The site on ribosomal protein S18-alanine N-acetyltransferase from Sphingomonadaceae posed a problem of mixed chemistry. Its strands and loops placed acidic, basic and nonpolar side chains close together, and an antibody Fv had to accommodate them all on one surface.

Target sequence: MSDIVVTEAGISAIDRVMEVMNSAFDPGYGEAWNEVQTMSMLAMPGVWLSLAWIGEQPVGFALNRQIVDEAELLLLAVSPDHRRQGVAMALLDRSRAILRQRNGHRLHLEVRHNNPAIELYKRAGFVQIGRRPGYYHGANGQIHDALTLSCALSQA

Starting Fv: VH: EVQLVESGGGLVQPGGSLRLSCAASGFTFSNYFIHWVRQAPGKGLEWVAYINVGSGSTYYADSVKGRFTISADTSKNTAYLQMNSLRAEDTAVYYCARETRIPGTGQSVLDYWGQGTLVTVSS VL: DIQMTQSPSSLSASVGDRVTITCRASQSISYYLAWYQQKPGKAPKLLIYSAVKLQSGVPSRFSGSRSGTDFTLTISSLQPEDFATYYCQQTLSSPWTFGQGTKVEIK

A model of the two together, with the target as the first chain:
Amino acid sequence: MSDIVVTEAGISAIDRVMEVMNSAFDPGYGEAWNEVQTMSMLAMPGVWLSLAWIGEQPVGFALNRQIVDEAELLLLAVSPDHRRQGVAMALLDRSRAILRQRNGHRLHLEVRHNNPAIELYKRAGFVQIGRRPGYYHGANGQIHDALTLSCALSQA
Amino acid sequence: EVQLVESGGGLVQPGGSLRLSCAASGFTFSNYFIHWVRQAPGKGLEWVAYINVGSGSTYYADSVKGRFTISADTSKNTAYLQMNSLRAEDTAVYYCARETRIPGTGQSVLDYWGQGTLVTVSS
Amino acid sequence: DIQMTQSPSSLSASVGDRVTITCRASQSISYYLAWYQQKPGKAPKLLIYSAVKLQSGVPSRFSGSRSGTDFTLTISSLQPEDFATYYCQQTLSSPWTFGQGTKVEIK
């Protein structure tokens, strides 16, 4: 299988990010960001973006933001055509490696309670620390709880 | 300018009912959560309920479940708290507050509050 | 439910004093904490979000910090308009519970 390469990227890669964004998220949950939202977030302090590549094809991305010594994984996306090939874990490992370089100790994320990615997060060492009932409202009117998951980075 | 204005407070007997209103302006009402928070005289703040205005999804404190109903009317930019089976311990100033998602996080806060409306439950 | 315990319940201080107020969470809440100021007869006002971030329009003499499950609101040099009751609130998990409040009074 082709090697997965993960690189840090900025606003100049927005078109490649949007290729993955528009294909990766189920529109029934309203989780995808438009280009303006994505560019606005990339300009915020503490944000970094990683892209995953197979050859010249963008196959995934991760967007993170750090507050003090902890960070939040804001989005993790993998192209449908490249799922179950280790792309998500590679991006997650990259996010944690960069957070460690930035003196971070813990990565959080918020996820709807029925998101299949929860199995990936459990394998990566994430545990649930919070719940907000009825927080997500999909484009089709479905209502889902928000779970906050947390992963401590191993000792430095 | 973001504003929240509560109304509908007053004196009511135990077992009675009252409906509070929270008129919102200066923001897109359906994009936000509205919370009710109360404060008994001389006491601290107690969270009561929230509504996701866009979806109608609600959540209640145990102390008010089954007696209070939060709702919203997007055509009037107004949230409501219907209070039934009122008890003396429901006496409080009732605030409505807007929940805002902090950009670049999964966190939210109550960033704007109304001035409150007093509910007194007494014989 | 996540319980938030504030201390002290009240304190007396003079203008110019450094004031600290502590809030302890019953479990880890990361940086999911807000601080509010409430003056008599008024609604609460957001001061600090994400435990450490200053809300727009709030004077820089206010700051927040975290050590584990302990959170501190600090007023570096107390001003006459700062005599009020202060509340912490966790925002990690529903219900969003408040601390009991700390009243800051004139000495």

All structures and outcomes described here were computed, and none was confirmed by experiment. Antibody residues carry the prefix VH or VL and are numbered sequentially along each chain, while residues without a prefix belong to the target. Each variant was built on the running best, initially the starting Fv, and compared with it.

The first variant carried VL S93→D in CDR-L3, where the serine had rested against G130 and hydrogen-bonded to the backbone of R131. With this substitution, binding was predicted to be better. The aspartate kept both contacts. Elsewhere, VH E99 exchanged its hydrogen bond to Y135 for a salt bridge with R132, VH R101 no longer sat near the like charge of R132, and VL Y32 gained a hydrogen bond to E72. The benefit may therefore have been indirect. This variant became the running best.

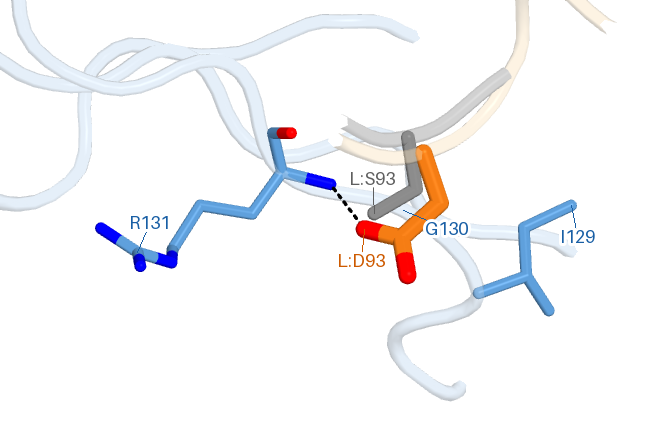
VL S93→D is shown with the old side chain in gray, the new one in orange, and target residues I129, G130 and R131 in blue. Dashes in these pictures mark polar contacts in a single prediction; some don't hold up in repeat predictions, and the text doesn't count them.

In VH S55→T/VL W96→A, the serine had lain against H137 and I143, and the tryptophan against R132. The predicted effect was that binding became neither stronger nor weaker. Threonine preserved the serine's contacts, whereas alanine made no lasting contact and VH E99 lost its salt bridge. Added packing of VL Y32 against T148 and VL V52 against V68 may have compensated. The pair was not retained.

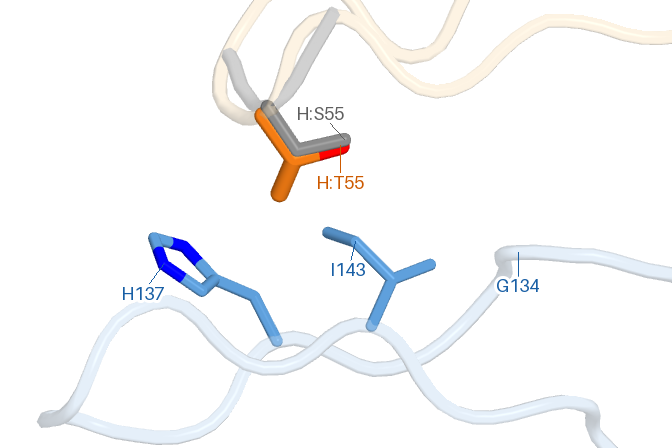
VH S55→T is shown with target residues G134, H137 and I143.

VL S30→G/VL Y32→W altered CDR-L1, where the serine had hydrogen-bonded to E70 and H108, and the tyrosine to E72. The computed verdict on binding was favorable. Glycine only grazed E70, but tryptophan lay against E72, H108 and T148. Burial of the broad indole ring plausibly outweighed the lost hydrogen bonds, although the separate contributions were not resolved. Both substitutions were carried forward.

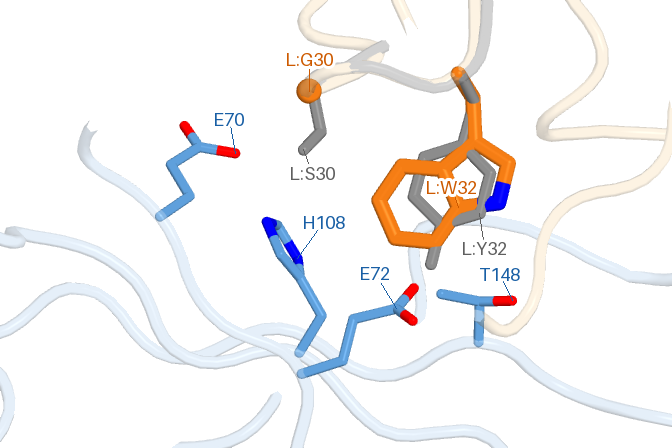
VL S30→G/VL Y32→W is shown with target residues E70, E72, H108 and T148.

VH T100→V replaced a CDR-H3 threonine that had no persistent contact with the target. With valine there, binding was expected to be comparable. The new residue did not engage the target either, so exchanging a hydroxyl for a methyl group presumably mattered little. The running best was unchanged.

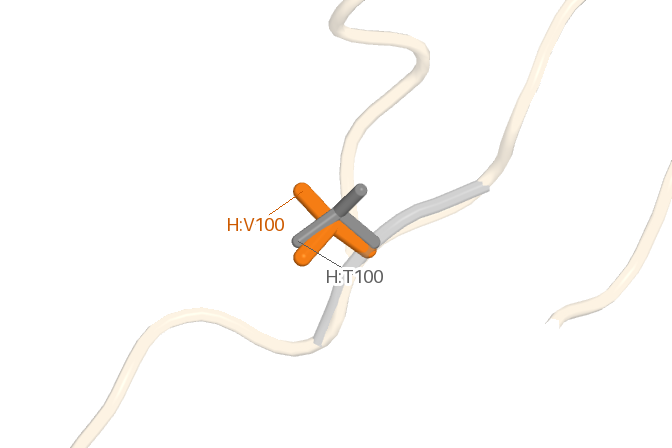
VH T100→V is shown with no target residue near enough to be drawn.

VL Y31→H replaced a tyrosine that had packed against V68 and E70 and hydrogen-bonded to D69. The modelled effect was weaker binding. Histidine formed a hydrogen bond to E70 but reproduced neither the packing nor the bond to D69, and the backbone of VH G104 lost its bond to R65. The smaller, more polar ring probably covered this stretch less well. Tyrosine was kept.

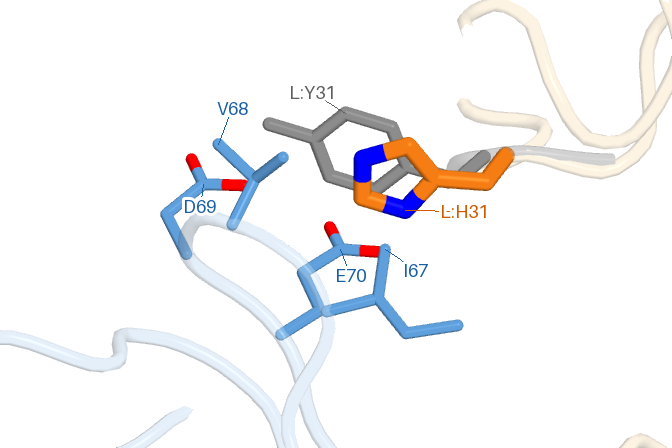
VL Y31→H is shown with target residues I67, V68, D69 and E70.

VH F33→L/VL W32→P exchanged two aromatic residues, the phenylalanine against Y135 and the tryptophan against E72, H108 and T148. For this pair, the predicted verdict on binding was unfavorable. Leucine still reached Y135, but proline had no stable contact, and VL L92 lost touch with G130. Removal of the indole, perhaps with a change in loop shape imposed by proline, seemed the likelier cause, though neither substitution was tested alone. The variant was set aside.

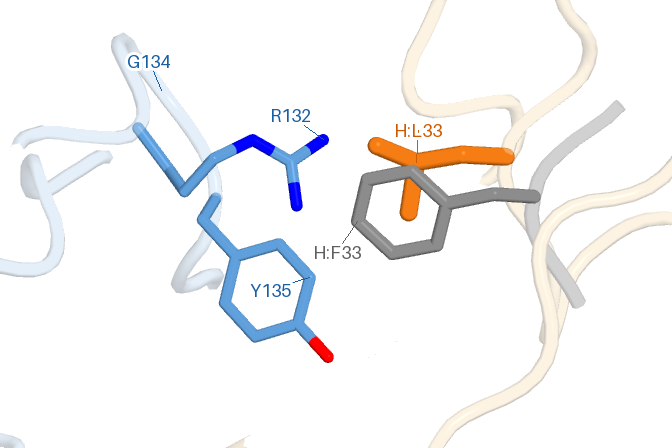
VH F33→L is shown with target residues R132, G134 and Y135.

VH T105→S/VH G106→I changed adjacent CDR-H3 residues. The threonine had only brushed R65, I67, E72 and L74, and the glycine had bonded to E72 through its backbone. With both substitutions made, binding was predicted to be better. Isoleucine kept the backbone bond and packed against E72, H108, L109 and E110, while the serine and VH Q107 gained hydrogen bonds to E72. VL W32 ceased to touch E72. The pair appeared to cover unused strand surface while giving that carboxylate more partners, and both entered the running best.

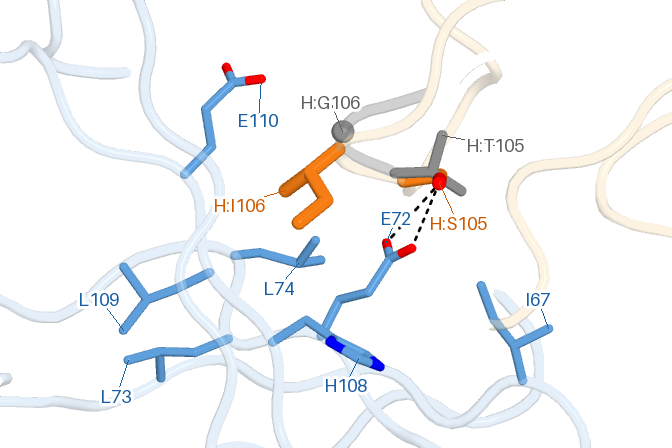
VH T105→S/VH G106→I is shown with target residues I67, E72, L73, L74, H108, L109 and E110.

In VH F33→L/VH G54→Y, the phenylalanine had rested on Y135 and the glycine had scarcely reached H137. The expected effect was no clear change in binding. Leucine again maintained contact with Y135, and tyrosine settled against H137. Unless the two offset each other, leucine was tolerated, which pointed further to VL W32→P as the source of the earlier decline. Neither substitution was adopted.

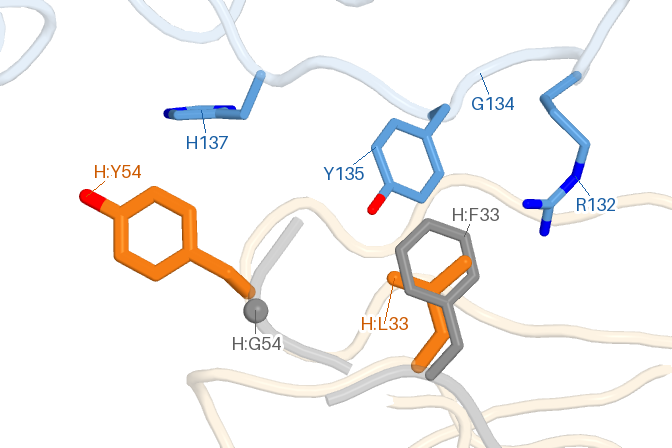
VH F33→L/VH G54→Y is shown with target residues R132, G134, Y135 and H137.

VH N52→D/VH S55→T altered CDR-H2, where the asparagine had hydrogen-bonded to the backbone of Y135 and the serine had touched H137 and I143. The computed verdict on binding was neutral. Threonine again kept the serine's contacts, while aspartate, which lacks the amide donor, made only glancing contact with Y135. The lost bond apparently contributed little, and the running best stood.

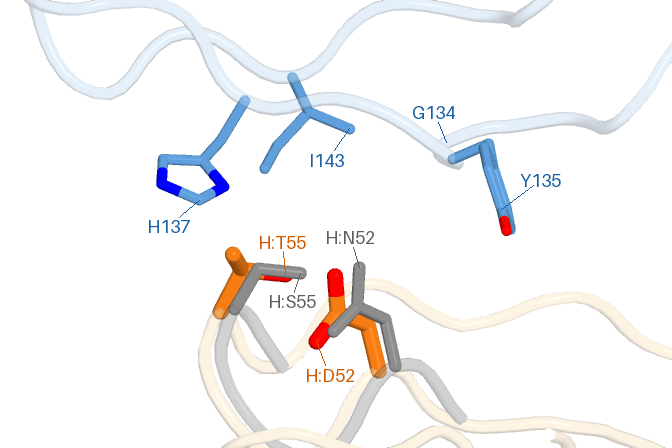
VH N52→D/VH S55→T is shown with target residues G134, Y135, H137 and I143.

VH S55→N/VL Y31→E replaced the same serine, together with the tyrosine that now covered I67, V68 and E70 and bonded to D69. With these substitutions, binding was predicted to be far poorer. Asparagine retained the serine's packing and added a hydrogen bond to the backbone of G134. Glutamate still touched I67 and E70, but lost the V68 contact and the D69 bond and brought negative charge close to D69 and E70. Repulsion and loss of the ring were the probable causes, although a cost from asparagine was not excluded. The pair was discarded.

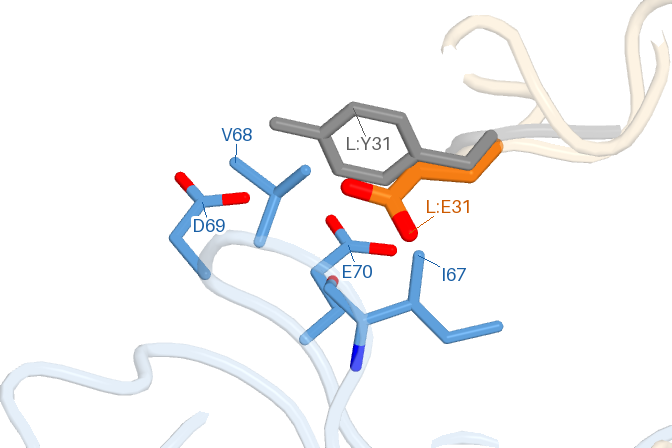
VL Y31→E is shown with target residues I67, V68, D69 and E70.

In VL D93→E/VL S94→M, both original residues had hydrogen-bonded to the backbone of R131. The aspartate had also touched G130, and the serine had bonded to R132 and rested against P133. The modelled effect was that binding grew neither stronger nor weaker. Glutamate kept the R131 bond, methionine packed against R132 and P133 without the serine's hydrogen bonds, and VL W96 lost contact with R132. New nonpolar contact may have balanced these losses. The running best was retained.

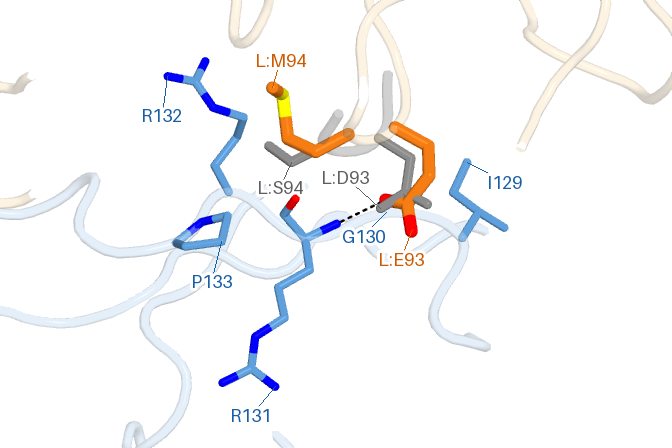
VL D93→E/VL S94→M is shown with target residues I129, G130, R131, R132 and P133.

VH G54→A added a methyl group to the glycine at the fringe of H137. Here the predicted verdict on binding was neutral. Alanine also only skimmed H137, which, together with the tyrosine variant, suggested a permissive position at the edge of the interface. Glycine remained.

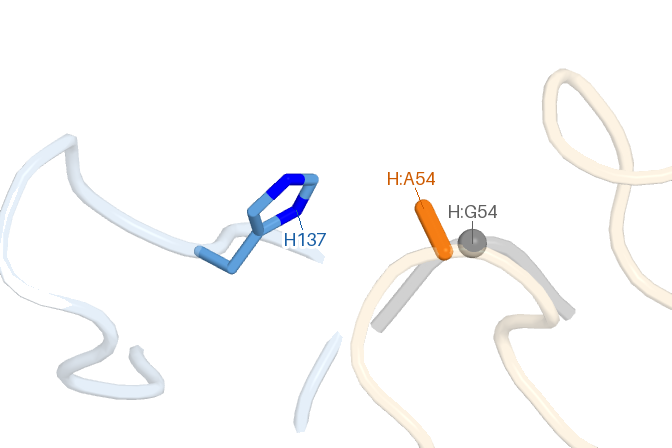
VH G54→A is shown with target residue H137.

VL L92→K/VL D93→L replaced the leucine lying against I129 and T148 and the aspartate engaging G130 and R131. With both changes, binding was expected to be much poorer. Lysine reached only I129, and the new leucine lost the R131 bond and hardly met I129 or G130. VH Y50 and VH Y59 also lost their contacts with P133, and VH S57 its contact with I143. Reversing the nonpolar and charged pattern may have shifted the seating of both chains, but neither substitution could be singled out. The variant was dropped.

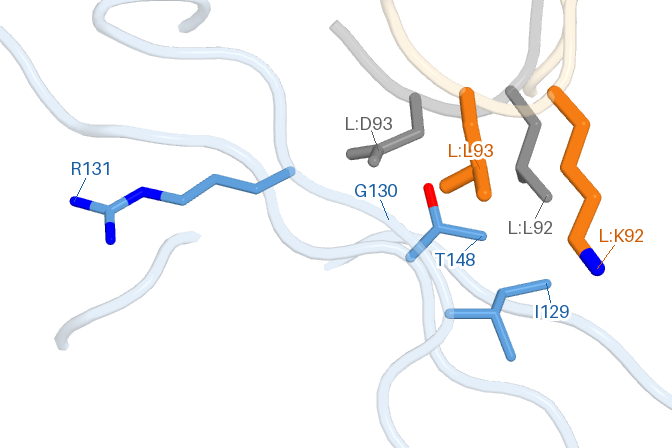
VL L92→K/VL D93→L is shown with target residues I129, G130, R131 and T148.

VH Y50→E replaced a tyrosine that had hydrogen-bonded to the backbone of P133. The computed effect was to leave binding about the same. Glutamate formed a salt bridge with R132 instead, apparently an even exchange of polar interactions. It was not carried forward.

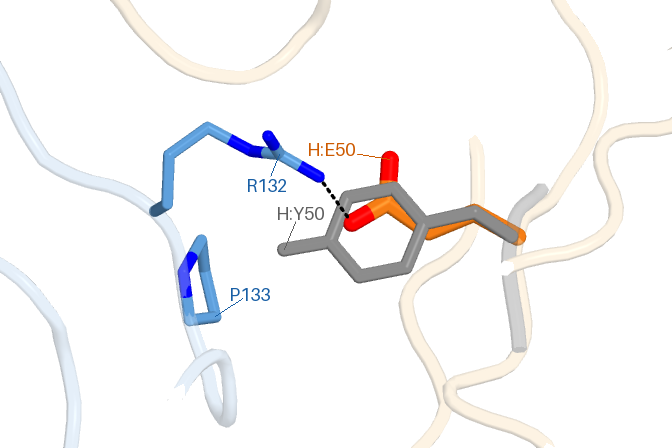
VH Y50→E is shown with target residues R132 and P133.

VH I106→L moved the branch point of the side chain packed against E72, H108, L109 and E110. For this substitution, the modelled verdict on binding was neutral. Leucine kept those contacts and the backbone bond to E72, and also reached L74. The surface seemed to accept either aliphatic shape, and isoleucine stayed.

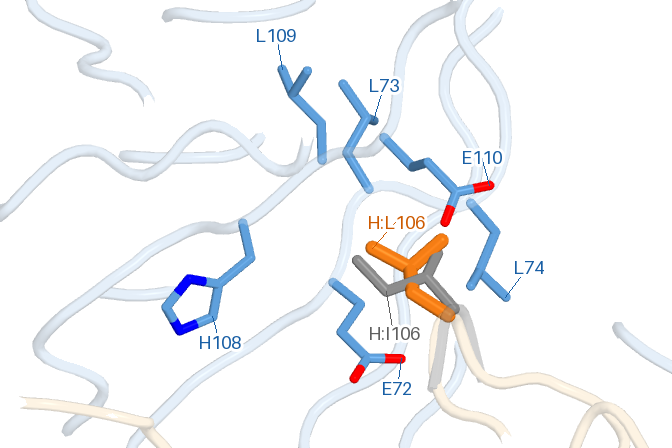
VH I106→L is shown with target residues E72, L73, L74, H108, L109 and E110.

VH Y59→F removed the hydroxyl from a ring resting on P133. With phenylalanine in place, binding was predicted to be comparable. The ring still met P133, suggesting that the hydroxyl was dispensable. The running best did not change.

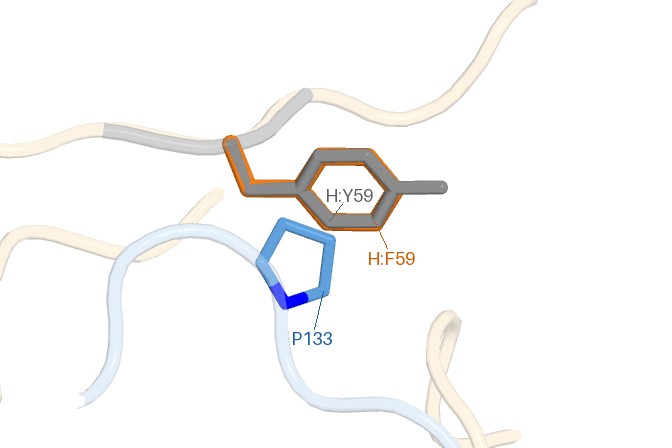
VH Y59→F is shown with target residue P133.

The best design overall combined VH T105→S/VH G106→I with VL S30→G/VL Y32→W/VL S93→D. It was predicted to bind far better than the starting Fv, and its interface was modelled with confidence.

Final Fv: VH: EVQLVESGGGLVQPGGSLRLSCAASGFTFSNYFIHWVRQAPGKGLEWVAYINVGSGSTYYADSVKGRFTISADTSKNTAYLQMNSLRAEDTAVYYCARETRIPGSIQSVLDYWGQGTLVTVSS VL: DIQMTQSPSSLSASVGDRVTITCRASQSIGYWLAWYQQKPGKAPKLLIYSAVKLQSGVPSRFSGSRSGTDFTLTISSLQPEDFATYYCQQTLDSPWTFGQGTKVEIK

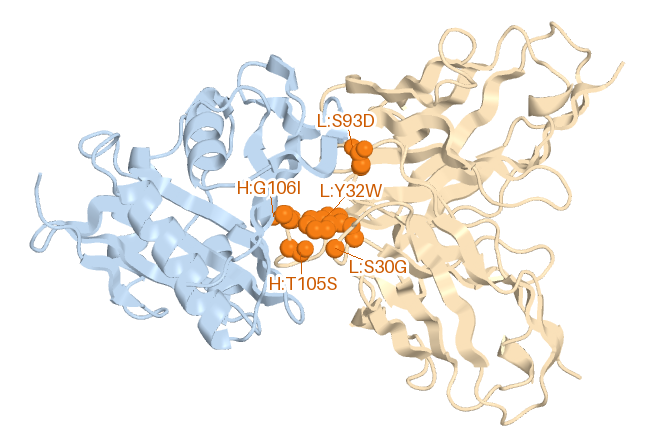
The final complex is shown with the target in pale blue, the Fv in pale orange, and the side chains that differ from the start as orange spheres.

Taken together, the predictions favored nonpolar bulk on the target's strands and uncharged hydrogen-bond partners for D69 and E72. In CDR-H3, this meant isoleucine or leucine at VH 106 against H108 to E110, flanked by VH S105 and VH Q107 bonding to E72. In CDR-L1, it meant tyrosine at VL 31 over I67 to E70, and tryptophan at VL 32, introduced with VL G30, over H108 and T148. In CDR-L3, the favored pattern was leucine at VL 92 beside an acidic residue at VL 93. Salt bridges from VH E99 to R132, VH R101 to E110 and VL R66 to E70 completed the modelled interface, although those positions were never varied.

The predictions argued against a smaller polar ring or a negative charge at VL 31, and against the paired changes that put proline at VL 32 or reversed the polarity of VL 92 and VL 93. Most CDR-H2 changes facing P133 to I143 were tolerated but offered no predicted gain in binding.